Client: How can a small protein grip a patch of strands and loops where greasy rings lie among hydroxyls and charges? The target is a CARDB domain-containing protein from a Verrucomicrobiota bacterium, possibly just one domain of it.

Target sequence: MKTHKRSFIFAFALLCPLLAPAKTPKPLGPAPDLVIEKTTQTSSTFWVVKVKNAGNGDSAATTLKMVATPGGSYTCPVAAIKAGGTAEVPCRMPFKAREGMRCEFIVNPDKSITETSYANNRTVSSTNPKFN

Starting minibinder: DMTNEEKIEDLRELFKKARRRASKKNKKKADKVIKKLKKIVEKVEDNAAALDAMLTLLQSALAGVPVATVQVPNLPYKDEAKALFTELAALVN

Predicted structure:
Amino acid sequence: MKTHKRSFIFAFALLCPLLAPAKTPKPLGPAPDLVIEKTTQTSSTFWVVKVKNAGNGDSAATTLKMVATPGGSYTCPVAAIKAGGTAEVPCRMPFKAREGMRCEFIVNPDKSITETSYANNRTVSSTNPKFN
Amino acid sequence: DMTNEEKIEDLRELFKKARRRASKKNKKKADKVIKKLKKIVEKVEDNAAALDAMLTLLQSALAGVPVATVQVPNLPYKDEAKALFTELAALVN
Repeated sequence: MKTHKRSFIFAFALLCPLLAPAKTPKPLGPAPDLVIEKTTQTSSTFWVVKVKNAGNGDSAATTLKMVATPGGSYTCPVAAIKAGGTAEVPCRMPFKAREGMRCEFIVNPDKSITETSYANNRTVSSTNPKFN
Repeated sequence: DMTNEEKIEDLRELFKKARRRASKKNKKKADKVIKKLKKIVEKVEDNAAALDAMLTLLQSALAGVPVATVQVPNLPYKDEAKALFTELAALVN
């Protein structure tokens, strides 16, 4: 005997997302929330970006986009991050930092991972003059 | 964009930095690991993507990022290279 209350189950499943958007679990179950916590420049060509998964679901692997102004756009791989975990993402640019350069970092830039929030996925940092 | 030759020169400078950073008791082991890594660089000198992977792991090791957690595409000799960078990181941090 299979699911004999299909219409009732579908109606109940559809109602859950509509009934409780605020203090309940996410409508579609656990999901990640990738947050850039810190950017650290460690050399004239290298950054370490600390990414936290502040969500209640695990994140698959994704990318971190680095946009240097001037300079261009580059991507850095981000490993899978368990719910509540962090990763230190190494990000290398193929040229040396210069005075006045700014770097924008965006995790999961194409939204290939569905997150509970895309707030704090992005930050902008000036290069450290020590390395200019 | 950096040329392969520029990438190789950057690797050489970073190996010098790694050697200087190794403690006195670790210098001989660090020299052995660096020699093996330099052999890999020689074997892939015409492979820009492999050189980029080597640079990323070497800079990660020097920055104190756990090498095991670093995702790099195109790493030459995969497990061998990663083991060498892991050992180097332990010797210089």

Consultant: It has to cover the rings while giving partners to the polar groups it buries. Initially, the binder's third helix lies against the target's F46, P90 and R92, with loop residues touching on either side. All structures and binding effects here are computational predictions, with no experimental measurement behind them. Each mutant is compared with the incumbent, the best design so far.

Client: Is binding preserved in the Q59M/A63I mutant?

Consultant: No, it is predicted to be reduced. In helix 3, the binder's Q59 hydrogen-bonds to the target's S43, T45 and R92 and rests on F46, while A63 meets the target's T42. The mutant has no reliable docked position. Methionine cannot reproduce those bonds and isoleucine needs more room than alanine, so either swap could be responsible.

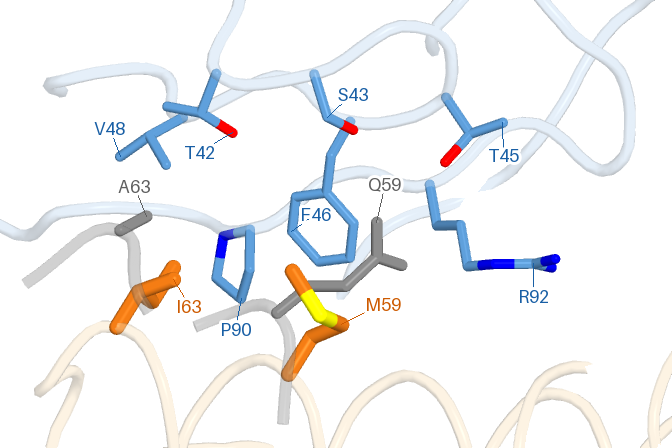
Q59M/A63I near the target's T42, S43, T45, F46 and R92, with old side chains gray, new ones orange and target residues blue. In every panel, a dashed line is a polar contact in that particular model; only those that persist from model to model count as bonds in the text.

Client: If the incumbent acquires M2F, which way does binding move?

Consultant: Upward, according to the prediction. Near the binder's N-terminus, M2 rests only on the target's P94. Phenylalanine keeps that contact and adds the target's T45, F95 and K96. A broad, rigid ring probably covers this loop surface better than a thin, flexible chain. M2F is carried forward.

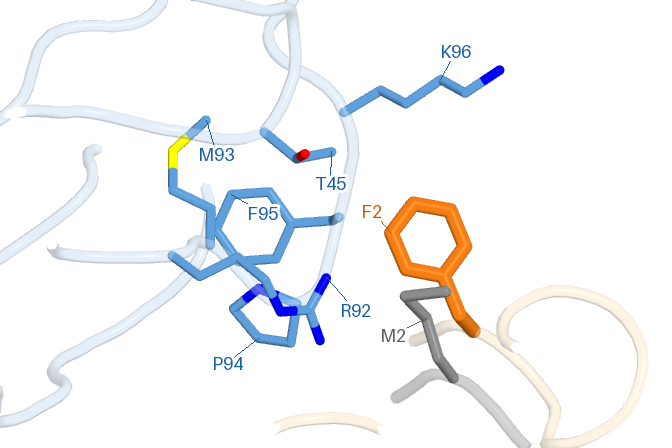
M2F beside the target's T45, P94, F95 and K96.

Client: Does Q59N reduce the binder's hold?

Consultant: Yes, the modelled hold is reduced. Asparagine still meets the target's F46, but loses the hydrogen bonds to S43 and T45 and the contact with R92. It offers the same amide on a chain one carbon shorter, which suggests that reach matters here.

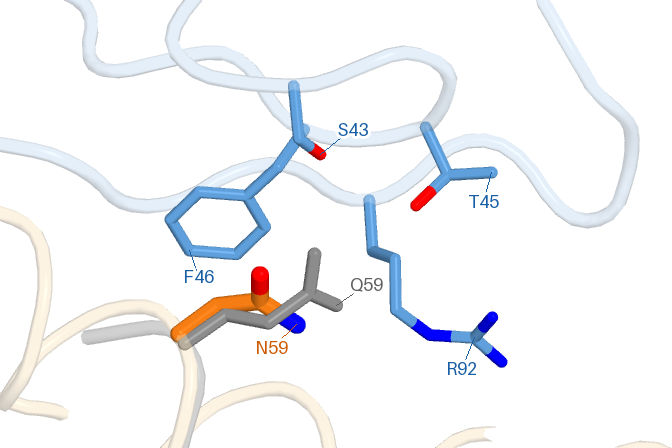
Q59N with the target's S43, T45, F46 and R92.

Client: Should I expect T56E to boost binding?

Consultant: No, expect a steep decline. The binder's T56, in helix 3, sits against the target's P90, and with glutamate no convincing complex emerges. The target's R92 is nearby, but pressing a carboxylate against a proline ring probably costs more in lost water than that charge can repay.

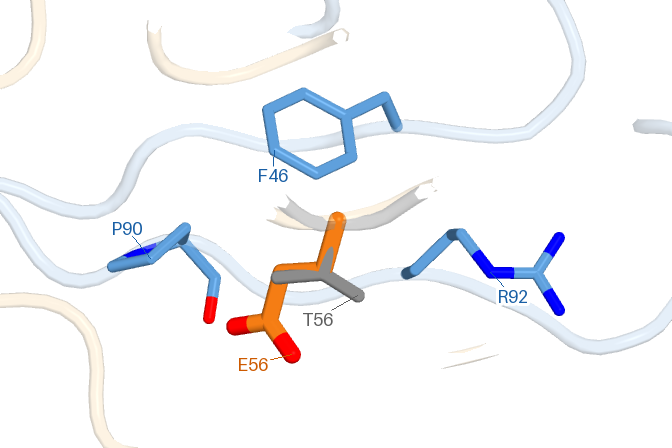
T56E laid onto the earlier design's pose, near the target's F46, P90 and R92.

Client: Rate V65I: helps, hurts, or neutral?

Consultant: It hurts, by prediction. The binder's V65, in the loop after helix 3, nestles against the target's V48 and E88. Isoleucine keeps both and also reaches P90, so the contacts don't explain the decline. Touching more of the target is no guarantee of a better fit.

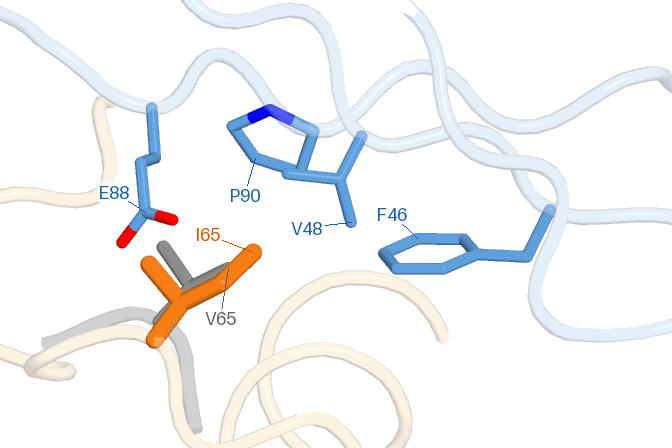
V65I among the target's F46, V48, E88 and P90.

Client: Is D1S/Q59N predicted to strengthen or weaken binding?

Consultant: To weaken it. The binder's first residue only grazes the target's P94, whether it is aspartate or serine. N59 again keeps the target's F46 while giving up S43, T45 and R92. Since Q59N is unfavorable alone, it is the likelier cause, and D1S does not rescue it.

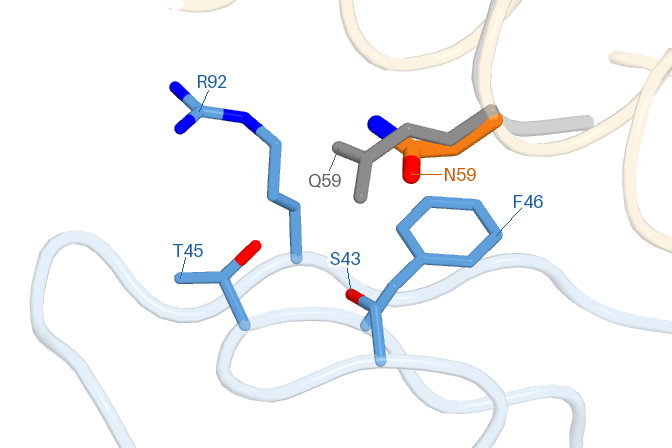
Q59N, from the double mutant, facing the target's S43, T45, F46 and R92.

Client: Does binding hold up with F2I?

Consultant: No, computed binding falls. The binder's F2 spans the target's T45, P94, F95 and K96, whereas isoleucine meets only P94, as methionine does. Being hydrophobic seems insufficient at this position, where the size and flatness of the ring probably matter.

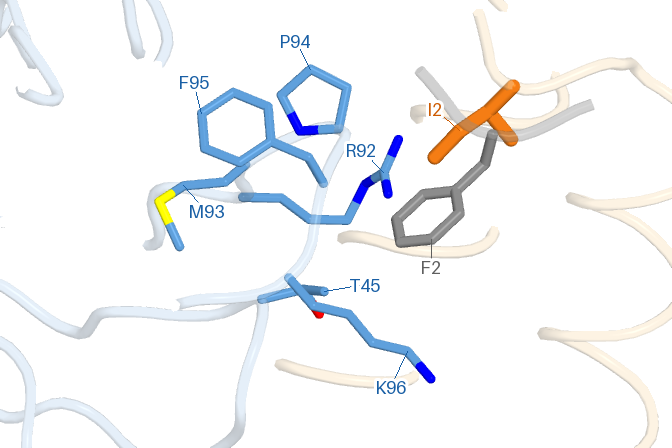
F2I against the target's T45, P94, F95 and K96.

Client: Suppose the incumbent takes on T56W. Where does binding go?

Consultant: Sharply downward in the model. Threonine contacts the target's P90, while tryptophan also touches F46, C76 and P77 and hydrogen-bonds to the P90 backbone. Elsewhere, though, the binder's Q71 loses the target's P77. The bulky ring may disturb the seating of its neighbors, although the contacts hardly account for so large a drop.

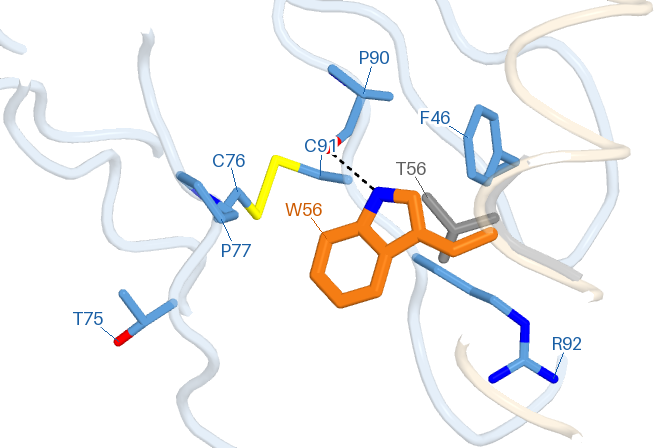
T56W with the target's F46, C76, P77 and P90.

Client: Does K7H/A63L loosen the grip?

Consultant: Yes, the predicted grip is far weaker. In the incumbent, K7 in helix 1 lies close to the target's R92, a like charge, and A63 skims the target's T42, F46 and V48. The mutant's placement is too uncertain to give contacts. Histidine should ease the repulsion, so crowding by leucine is a reasonable suspect, but neither swap is isolated.

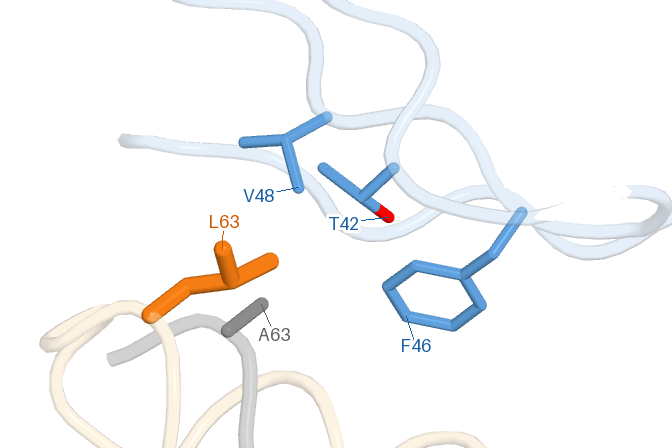
A63L next to the target's T42, F46 and V48.

Client: Is a boost likely from D1L/D52N?

Consultant: No, a decline is expected. Leucine turns the first residue's faint contact with the target's P94 into a proper one. In helix 3, however, the binder's D52 forms a salt bridge with the target's R92, which neutral asparagine merely brushes. Losing the charge pair plausibly outweighs the new contact, though the effects can't be separated.

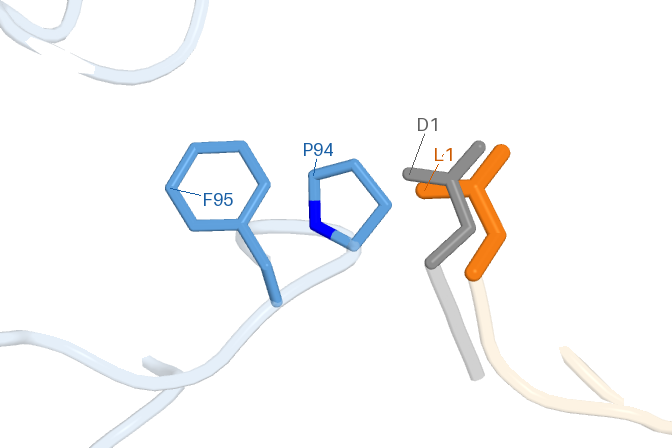
D1L beside the target's P94 and F95.

Client: How would you rate D1F/F2E?

Consultant: It hurts predicted binding. F1 lies on the target's P94 and F95, where aspartate makes only glancing contact with P94. E2 gains a salt bridge to the target's R92 and a backbone-to-backbone hydrogen bond with P94. It still touches P94, but lacks F2's contacts with T45, F95 and K96. Apparently these gains cannot replace a ring at position 2, with the caveat that both residues change.

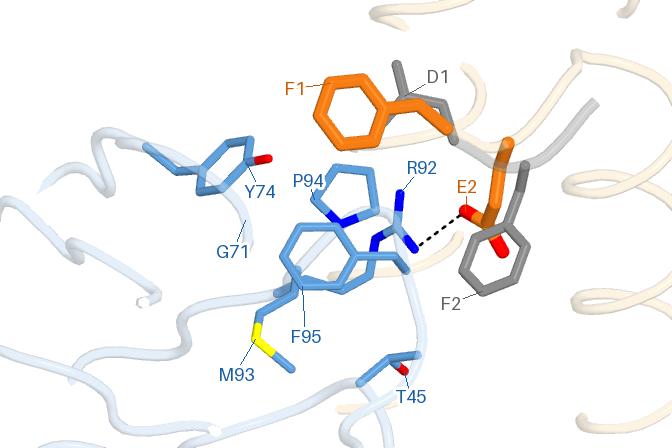
D1F/F2E near the target's T45, R92, P94 and F95.

Client: Does the prediction have D10E strengthening or weakening binding?

Consultant: Strengthening it. The binder's D10, in helix 1, has no consistent contact with the target. Glutamate hydrogen-bonds to the target's T45 and forms a salt bridge with R92. The charge is unchanged, so the extra carbon probably brings the carboxylate within reach of its partners. D10E joins M2F in the incumbent.

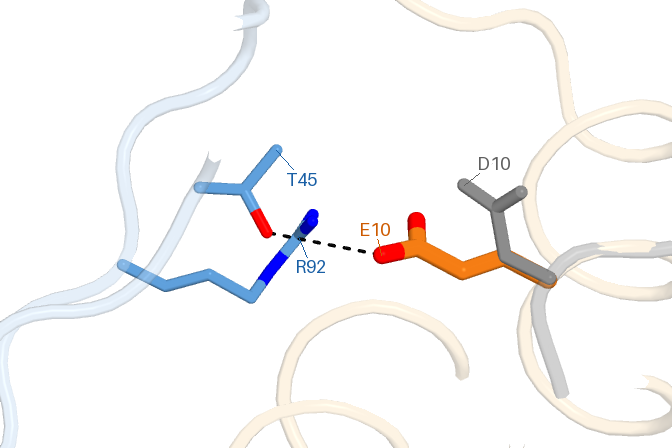
D10E with the target's T45 and R92.

Client: Is binding preserved with F2S/Q59V?

Consultant: No, it is predicted to be greatly reduced, and the binder finds no dependable position on the target. Serine removes the ring covering the target's T45, P94 and F95. Valine removes the amide that bonds to S43 and T45. Both positions suffer from other single swaps, so both may contribute here.

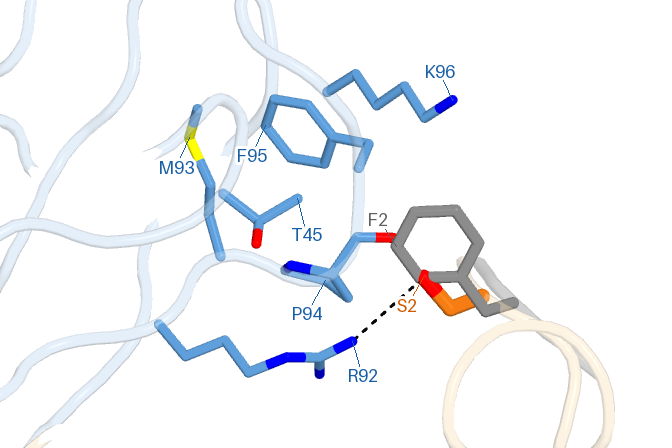
F2S opposite the target's T45, P94 and F95.

Client: Which direction would V65Y take the incumbent?

Consultant: Far downward, by computation. Valine fits against the target's V48 and E88, while the tyrosine mutant yields no trustworthy arrangement. With isoleucine also unfavorable, I infer that this spot tolerates little beyond valine's size.

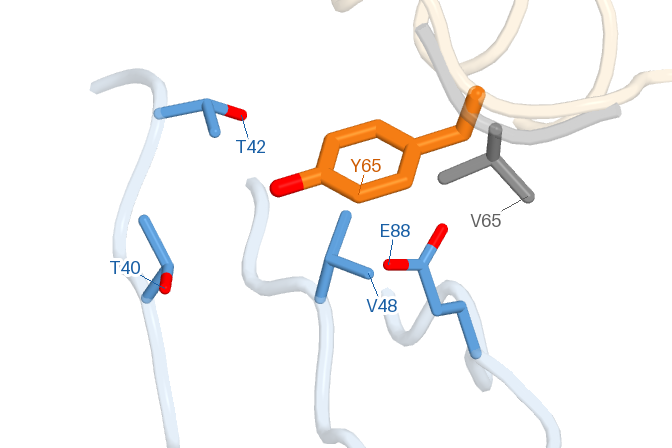
V65Y near the target's T42, V48 and E88.

Client: Is the hold reduced by S60D?

Consultant: Yes, the expected hold is much weaker. The binder's S60, in helix 3, lightly touches the target's F46 and P90, and with aspartate the model cannot settle on a complex. As with T56E, the likely trouble is a charge pressed against nonpolar rings. Even a residue with little contact can be a costly place for one.

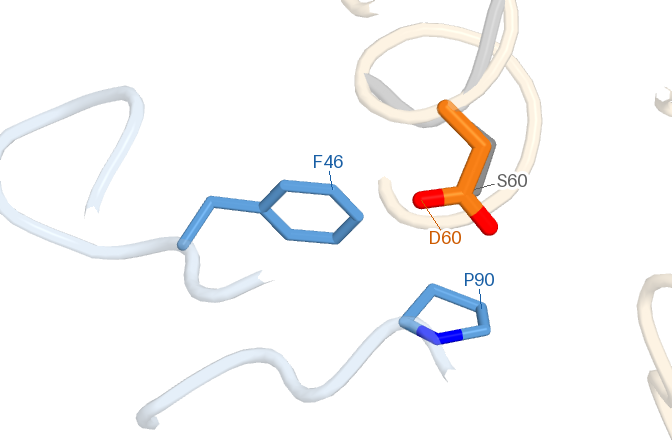
S60D laid onto the earlier design's pose, by the target's F46 and P90.

Client: Should I expect a boost from T56I?

Consultant: Yes, a boost is predicted. Isoleucine keeps threonine's contact with the target's P90 and adds R92, although the binder's D52 loses its salt bridge to that arginine. Isoleucine is branched like threonine but wholly nonpolar, so it probably suits the proline ring without glutamate's charge or tryptophan's bulk. T56I is kept.

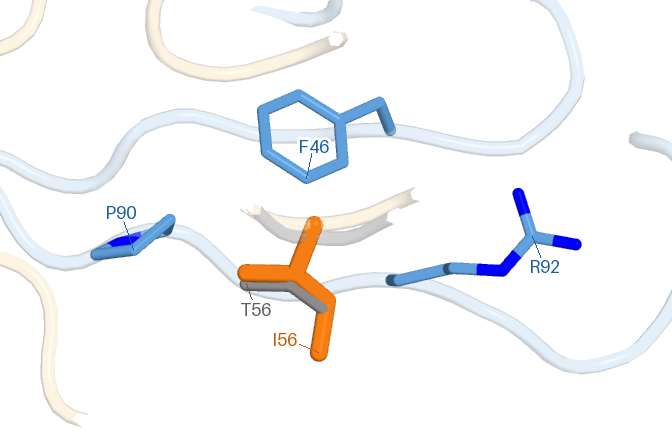
T56I against the target's F46, P90 and R92.

Client: Rate K7M/Q71L: helps, hurts, or neutral?

Consultant: It helps, in the prediction. The binder's K7 has no stable target contact in this incumbent, and methionine just brushes the target's R92. In the binder's loop, Q71 meets the target's P77 and A79, and leucine adds V78. The salt bridge from the binder's D52 to R92 also returns. Leucine may suit that nonpolar strip, and removing a positive charge near R92 may help, but neither swap can claim the credit alone. Both are kept.

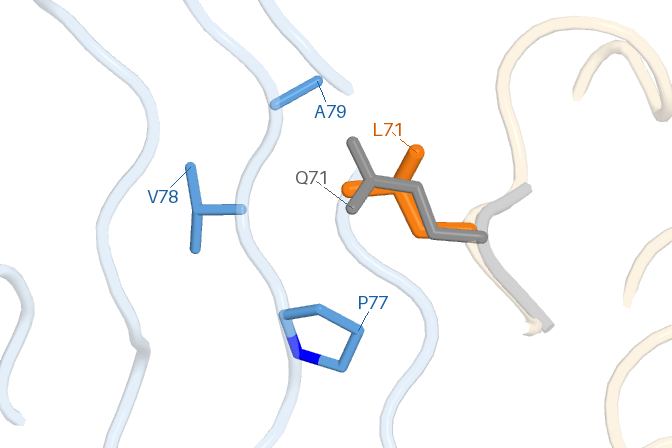
Q71L along the target's P77, V78 and A79.

Client: Which design is best overall?

Consultant: The one carrying M2F/K7M/D10E/T56I/Q71L. It is predicted to bind far better than the starting design, and its interface is modelled with confidence.

Final sequence: DFTNEEMIEELRELFKKARRRASKKNKKKADKVIKKLKKIVEKVEDNAAALDAMLILLQSALAGVPVATVLVPNLPYKDEAKALFTELAALVN

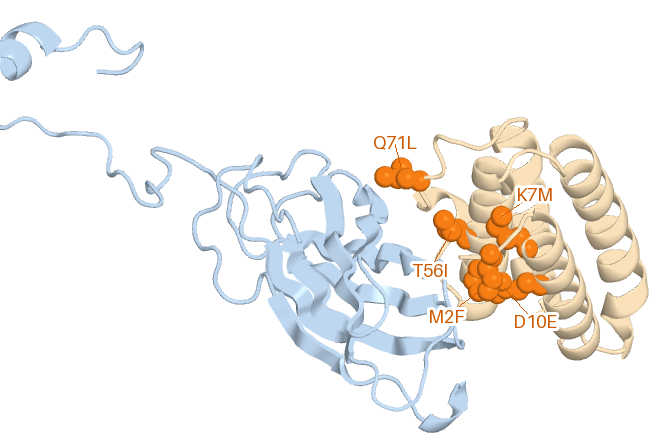
The whole final complex, with the target pale blue, the binder pale orange and side chains that differ from the start as orange spheres.

Client: What does this target want from a binder?

Consultant: The predictions favor nonpolar cover around a few polar groups of the right length. They favor phenylalanine at binder position 2, spread over the target's T45, R92 and the loop from P94 to K96, and isoleucine at 56, against F46, P90 and R92. The binder's L55 and V70 also rest on R92 and P90, respectively, though neither is varied. Leucine at 71, along the target's P77 to A79, is favored together with methionine at 7.

For the polar groups, they favor glutamine at 59, reaching the target's S43, T45 and R92, and glutamate at 10, reaching T45 and R92. Aspartate at 52 also pairs with R92, though the evidence that it is needed is weaker.

They disfavor acids at 56 or 60, beside the target's F46 and P90, as well as tryptophan at 56, a shorter amide at 59, loss of the ring at 2, and enlarging valine at 65. Alanine looks safest at 63, although larger residues there appear only alongside other swaps.